# Side chains at the interface of a minibinder and a bacterial cyclase

The target is a bacterial cyclase, or possibly one domain of it: MYRIIVTAEVEDAKKWEKGFRTHGDLFRDQTITALHFTVTKQNEACLYIECDDADTYFKLMDSDATAKAMKFDGVKRETVKIYQLDKVFDL

The starting design is a minibinder of 67 residues: SVSFLDLDDAEEDVLREALDHLDELDARNPHITERELSRYIQAAMEAVKDGMSADETKALLDALVNQ

All structures and binding effects here are model predictions, and experiments might show something different.

The binder sits against a helical surface of the target. From its N-terminal loop, F4 reaches target T22, H23, K68, A69 and F72. Binder helix 1 lays E12, L15, R16 and L19 against target F72, while its acidic residues pair with target K68 and K18. Binder helix 2 adds L37, I41 and M45 along target K18, R21 and T22.

Each variant makes one substitution in the parent sequence, meaning the best design so far.

## 1. E34A

With E34A, the design is expected to be a weaker binder. In helix 2, binder E34 forms a salt bridge with target R21, whereas alanine only grazes that arginine. Losing the charge pair is the likely cost, and the parent sequence keeps E34.

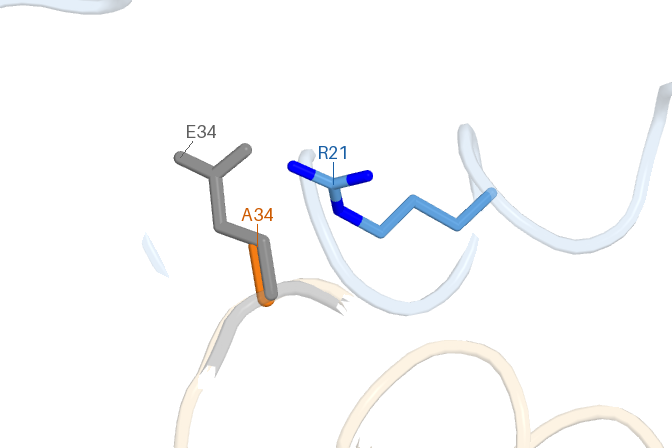
E34A beside target R21, with the old side chain in gray, the new one in orange and the target residue in blue. Each close-up shows one of several predicted models, with close polar atoms joined by dashes; a bond that most other predictions lack is treated as absent in the text.

## 2. L7E

The L7E variant is expected to be a much weaker binder and is set aside. Binder L7, in the loop, hydrogen-bonds through its backbone to target K68, but glutamate holds no steady contact. The pose shifts: binder S3 leaves target D25, and binder F4 leaves target T22. A new hydrogen bond from binder Q42 to the backbone of target R21 apparently cannot compensate.

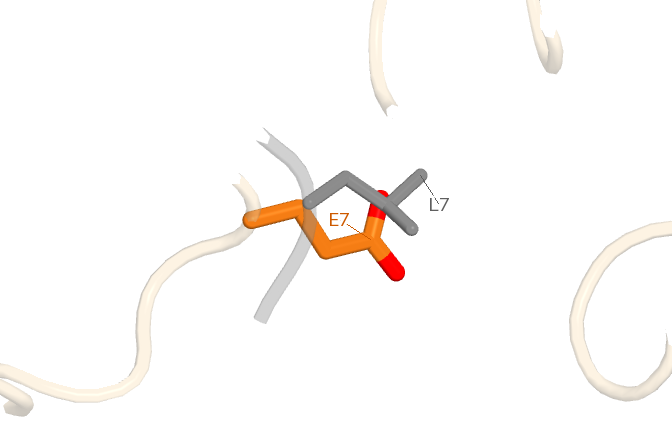
L7E, with no target residue near enough to be drawn.

## 3. D20A

D20A gives what is expected to be a weaker binder, so D20 stays. This helix 1 aspartate only brushes target K15, and alanine makes no lasting contact. The contacts explain little, although longer-range attraction to the target's lysines may contribute.

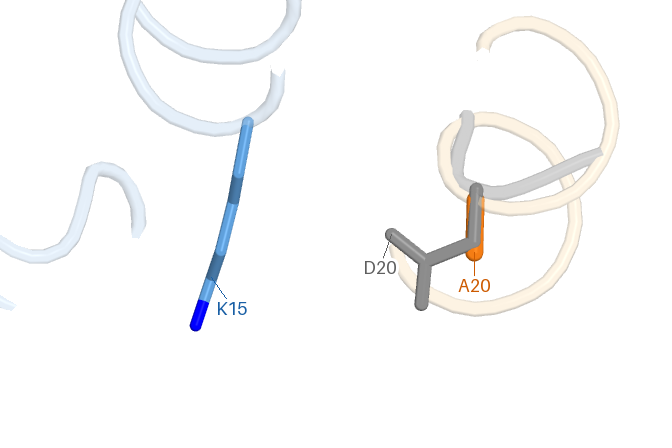
D20A beside target K15.

## 4. L19Q

The L19Q variant is expected to be a far weaker binder. In helix 1, binder L19 rests against target K18 and F72; with glutamine, the model cannot place the binder reliably. A polar amide probably suits neither the aromatic ring nor the hydrocarbon stem of the lysine. Leucine is retained.

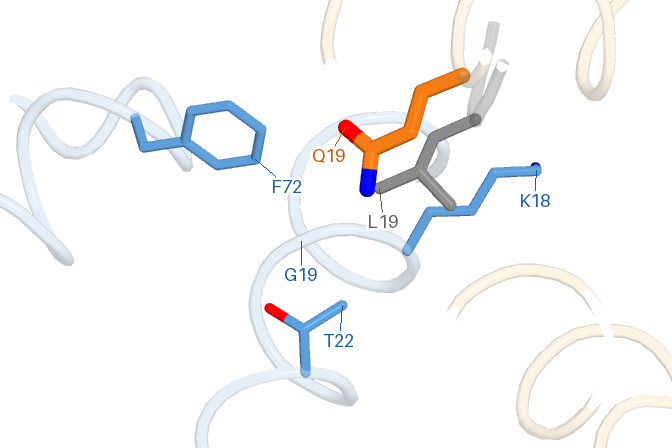
L19Q among target K18, G19, T22 and F72.

## 5. D20L

Carrying D20L, the design is expected to be a weaker binder, and the parent sequence stands. Leucine loses the aspartate's faint contact with target K15 and finds no steady replacement. Both a small and a large nonpolar residue fall short, suggesting that charge or polarity is useful here.

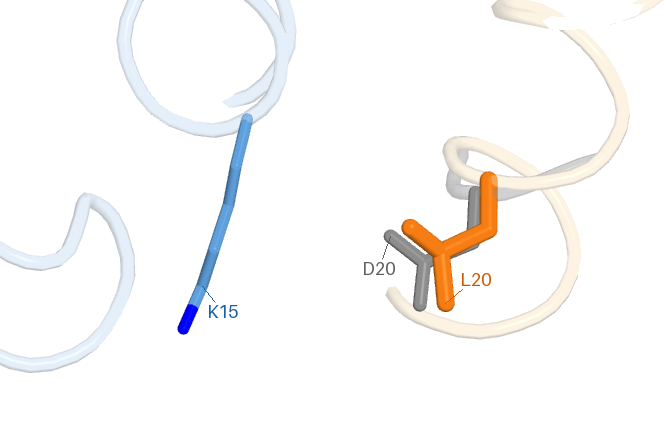
D20L beside target K15.

## 6. L15R

L15R yields a variant expected to be a much weaker binder. In helix 1, binder L15 lies against target F72, and arginine leaves the complex without a dependable pose. A long, charged side chain plausibly disrupts this nonpolar contact. L15 stays.

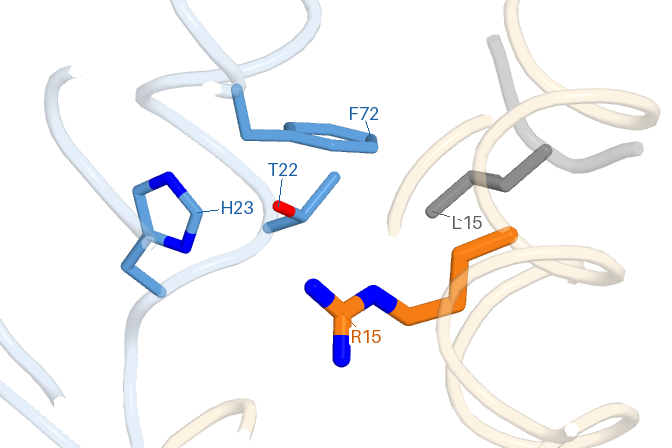
L15R near target T22, H23 and F72.

## 7. E34D

With E34D, the design is expected to be a stronger binder, and it becomes the parent sequence. Aspartate keeps the salt bridge to target R21 and also packs against it. That arginine gains further packing from binder L37 and a hydrogen bond from binder S38.

Shortening the acid by one methylene group may let helix 2 fit more closely around the arginine. This seems to outweigh both the nearby negative charge of target E17 and the loss of the hydrogen bond between binder S3 and target D25.

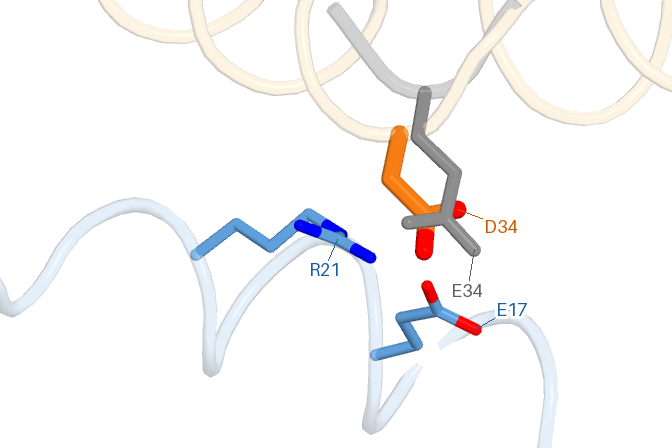
E34D with target E17 and R21.

## 8. R16Q

The R16Q variant is expected to be a weaker binder and is not kept. In the current parent sequence, R16 of helix 1 leans on target F72 and hydrogen-bonds to its backbone. Glutamine does both as well, so these contacts do not account for the difference.

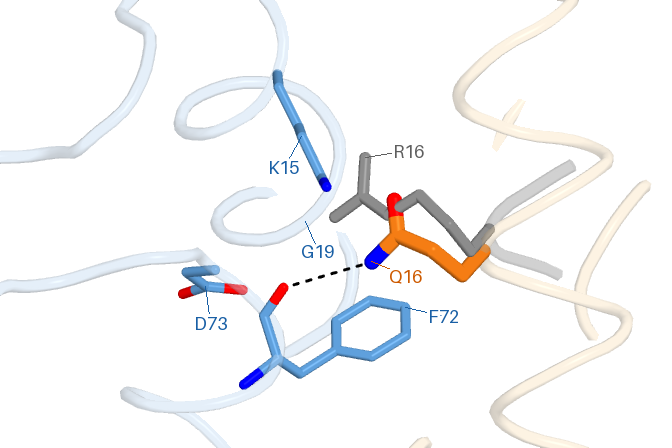
R16Q with target K15, G19, F72 and D73.

## 9. R16H

R16H produces what is expected to be a weaker binder. Histidine still touches target F72 but loses the hydrogen bond to its backbone, perhaps for lack of reach. Binder S3 regains its bond to target D25, while binder L5 and L22 lose their packing against target A65 and K18, respectively. Arginine remains.

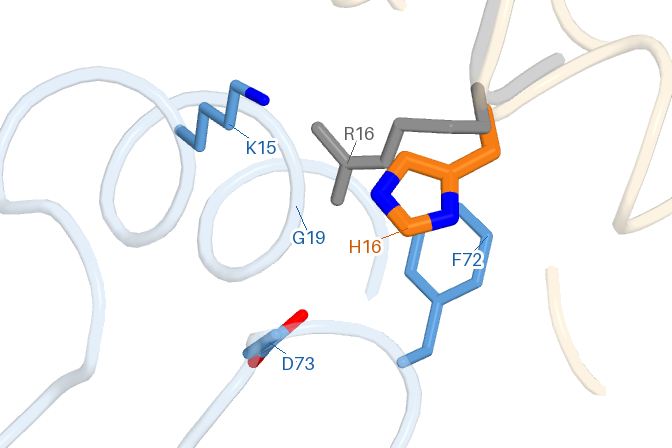
R16H with target K15, G19, F72 and D73.

## 10. D23N

With D23N, the design is expected to be about as strong a binder as the parent sequence, which keeps D23. Both side chains pack from helix 1 against target K14 and K18, and asparagine replaces the salt bridge to K18 with a hydrogen bond. A neutral polar group of similar shape appears sufficient.

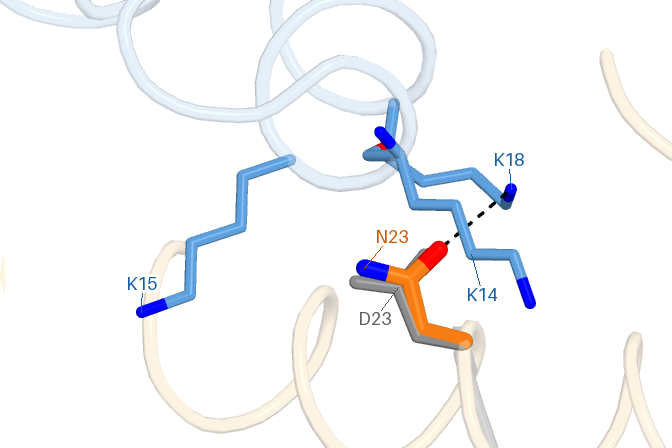
D23N near target K14, K15 and K18.

## 11. E12K

The E12K variant is expected to be neither a clearly stronger nor a clearly weaker binder, and it is not carried forward. Lysine preserves this helix 1 position's packing against target F72 but gives up the salt bridge to target K68. Binder F4 and L5 also lose contact with target K68 and A65, respectively. Tolerance of a charge reversal suggests that this salt bridge adds little.

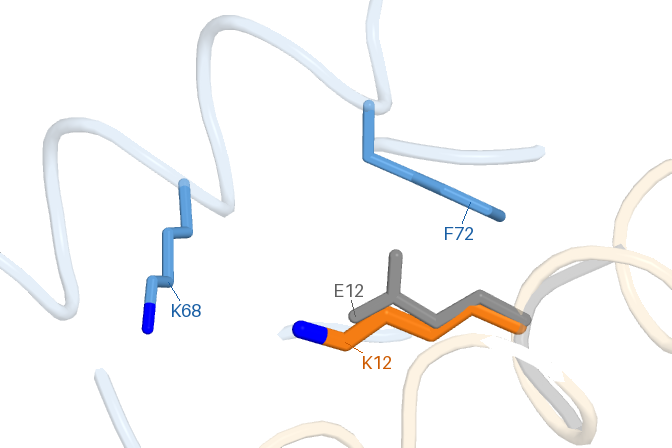
E12K with target K68 and F72.

## 12. S3G

S3G gives a design expected to be a stronger binder. Binder S3 rests against target D25, while glycine only skims target T22 and D25. The gains come from its loop neighbors: the backbone of binder F4 hydrogen-bonds to the backbone of target T22, and the backbones of binder F4 and L5 both bond to target D25. Binder L5 loses its contact with target A65.

Glycine's small size and flexibility probably let the main chain settle against the target. The parent sequence now carries both G3 and D34.

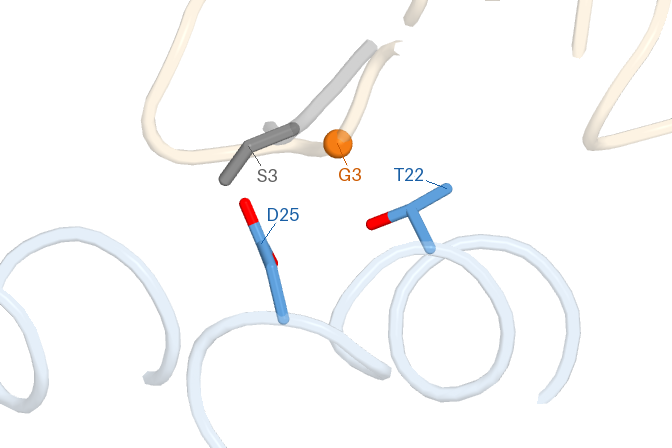
S3G beside target T22 and D25.

## 13. D34N

The D34N variant is expected to be a much weaker binder, so D34 is retained. Asparagine hardly reaches target R21, and the salt bridge disappears along with the contacts that binder L37 and S38 make to that arginine. Binder F4 also loses target K68. Since the amide has nearly the shape of the acid, charge is the likely requirement, in agreement with E34A.

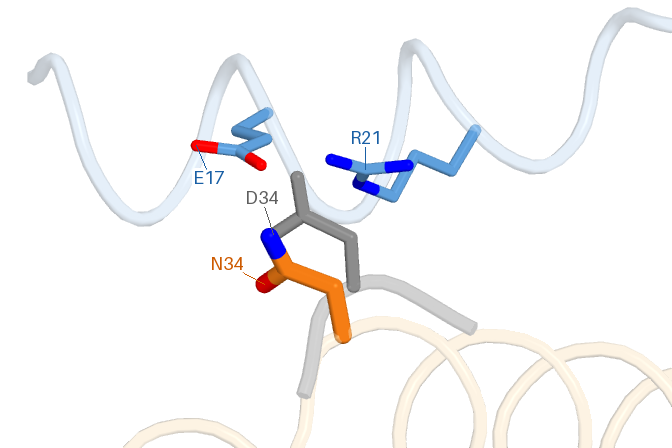
D34N with target E17 and R21.

## 14. R16Y

With R16Y, the design is expected to be a far weaker binder and is dropped. Binder R16 packs against target F72 in the parent sequence, but tyrosine yields no trustworthy pose. Taken with glutamine and histidine, this suggests that arginine's flexible length or positive charge matters.

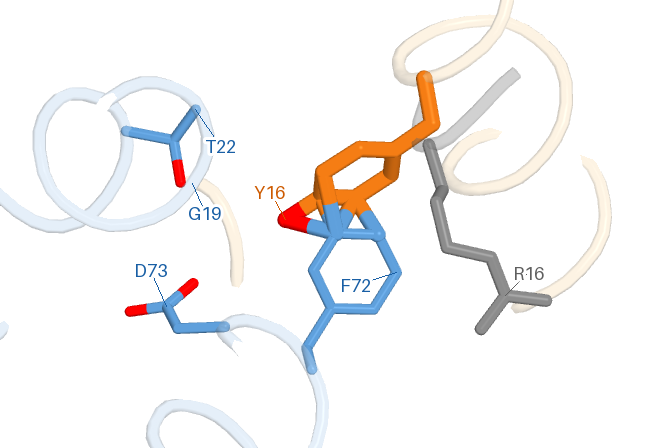
R16Y among target G19, T22, F72 and D73.

## 15. L19Q

L19Q, now made alongside G3 and D34, is again expected to give a much weaker binder. Leucine's packing against target K18 and F72 gives way to an uncertain pose. The gains in the loop and helix 2 apparently cannot offset a polar residue here, and L19 stays.

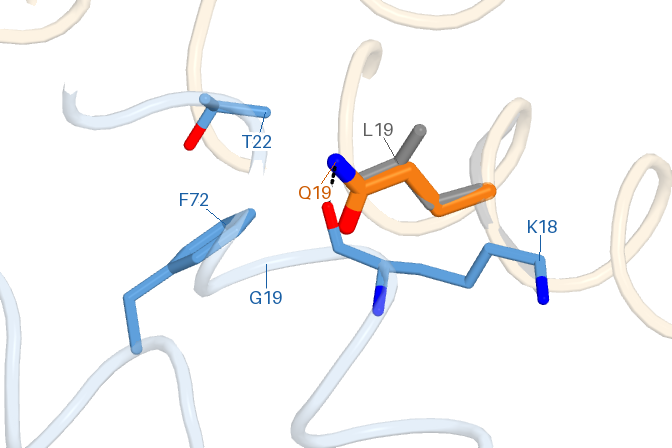
L19Q with target K18, G19, T22 and F72.

## 16. G3L

The G3L variant is expected to be a far weaker binder. Binder G3 scarcely touches target T22 and D25, yet with leucine no reliable pose emerges. Bulk may obstruct the close approach of the loop backbone, which would also explain why glycine outperforms serine. Glycine is kept.

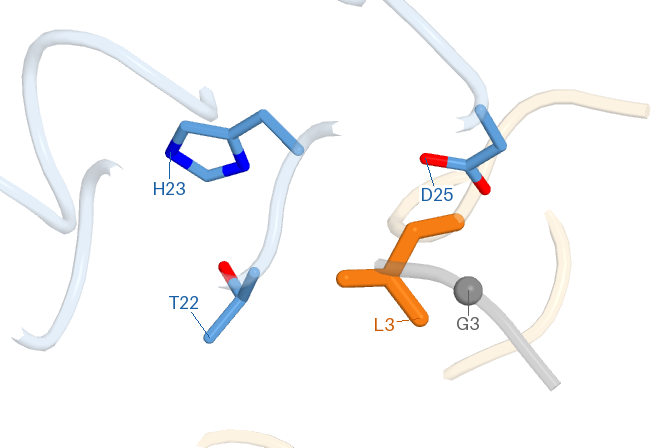
G3L laid onto the parent sequence's pose, near target T22, H23 and D25.

## 17. L19K

L19K makes a variant expected to be a much weaker binder, and it is discarded. Leucine contacts target K18 and F72, whereas lysine leaves the binder's placement unresolved. As with glutamine, lost nonpolar packing is the probable cause, and repulsion from target K18 could add to it.

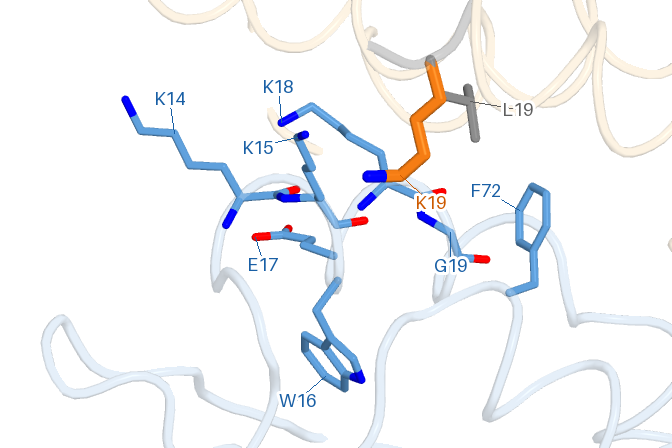
L19K laid onto the parent sequence's pose, with target residues including K15, K18, G19 and F72.

## 18. D23H

With D23H, the design is expected to be a far weaker binder, so D23 remains. The aspartate lies against target K14 and K18 and pairs with the charge of K18; histidine gives no convincing pose. Because neutral asparagine was tolerated in an earlier parent sequence, the ring's size or shape is a likelier problem than the missing charge.

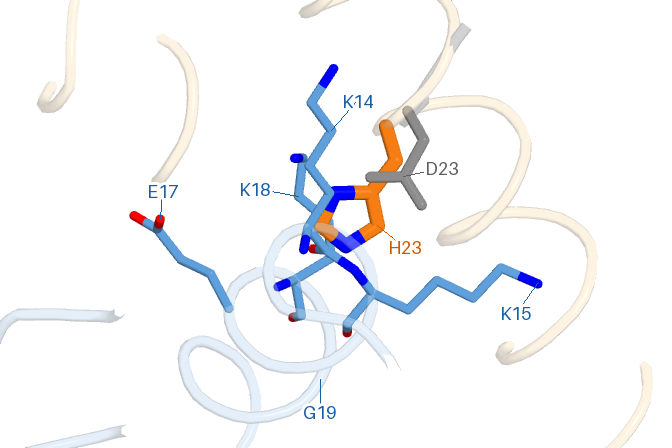
D23H laid onto the parent sequence's pose, with target K14, K15, E17, K18 and G19.

## 19. E12A

The E12A variant is expected to be a binder of about unchanged strength, and the parent sequence keeps E12. Alanine still meets target F72 but cannot form the salt bridge to target K68. Like E12K, this suggests that the charge pair is dispensable, perhaps because binder D9 also pairs with that lysine.

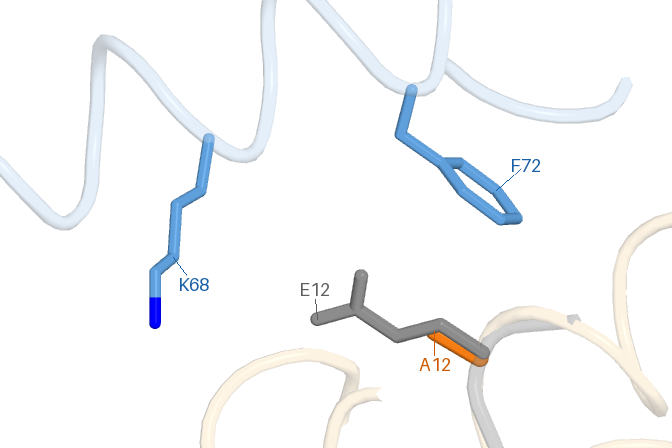
E12A with target K68 and F72.

## The final design and what the target wants

The best design combines E34D and S3G: SVGFLDLDDAEEDVLREALDHLDELDARNPHITDRELSRYIQAAMEAVKDGMSADETKALLDALVNQ

It is expected to be a much stronger binder than the starting design, and its interface is modelled with confidence.

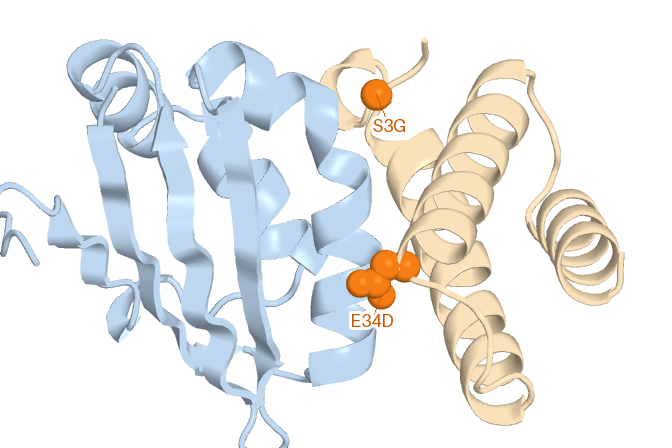
The whole final complex, with the target in pale blue, the binder in pale orange and the substitutions S3G and E34D marked by orange spheres.

The predictions favor nonpolar packing around target F72, K18 and T22. Binder L15 and L19 appear central, since the polar or charged replacements tried there are all very costly. Binder F4, L22, L37, I41 and M45 also cover this surface, though none is tested by substitution. Beside target F72, binder position 16 favors arginine over glutamine, histidine and especially tyrosine.

At binder position 3, the predictions favor glycine, which seems to let the neighboring backbone bond to target T22 and D25. Bulk there is best avoided, as is glutamate at binder position 7.

The binder's acids differ in predicted value. Position 34 favors a negative charge facing target R21, with aspartate ahead of glutamate. Position 20 favors aspartate over alanine or leucine despite little direct contact. Position 23, facing target K18, accepts aspartate or asparagine but not histidine, while position 12 tolerates losing or even reversing its charge.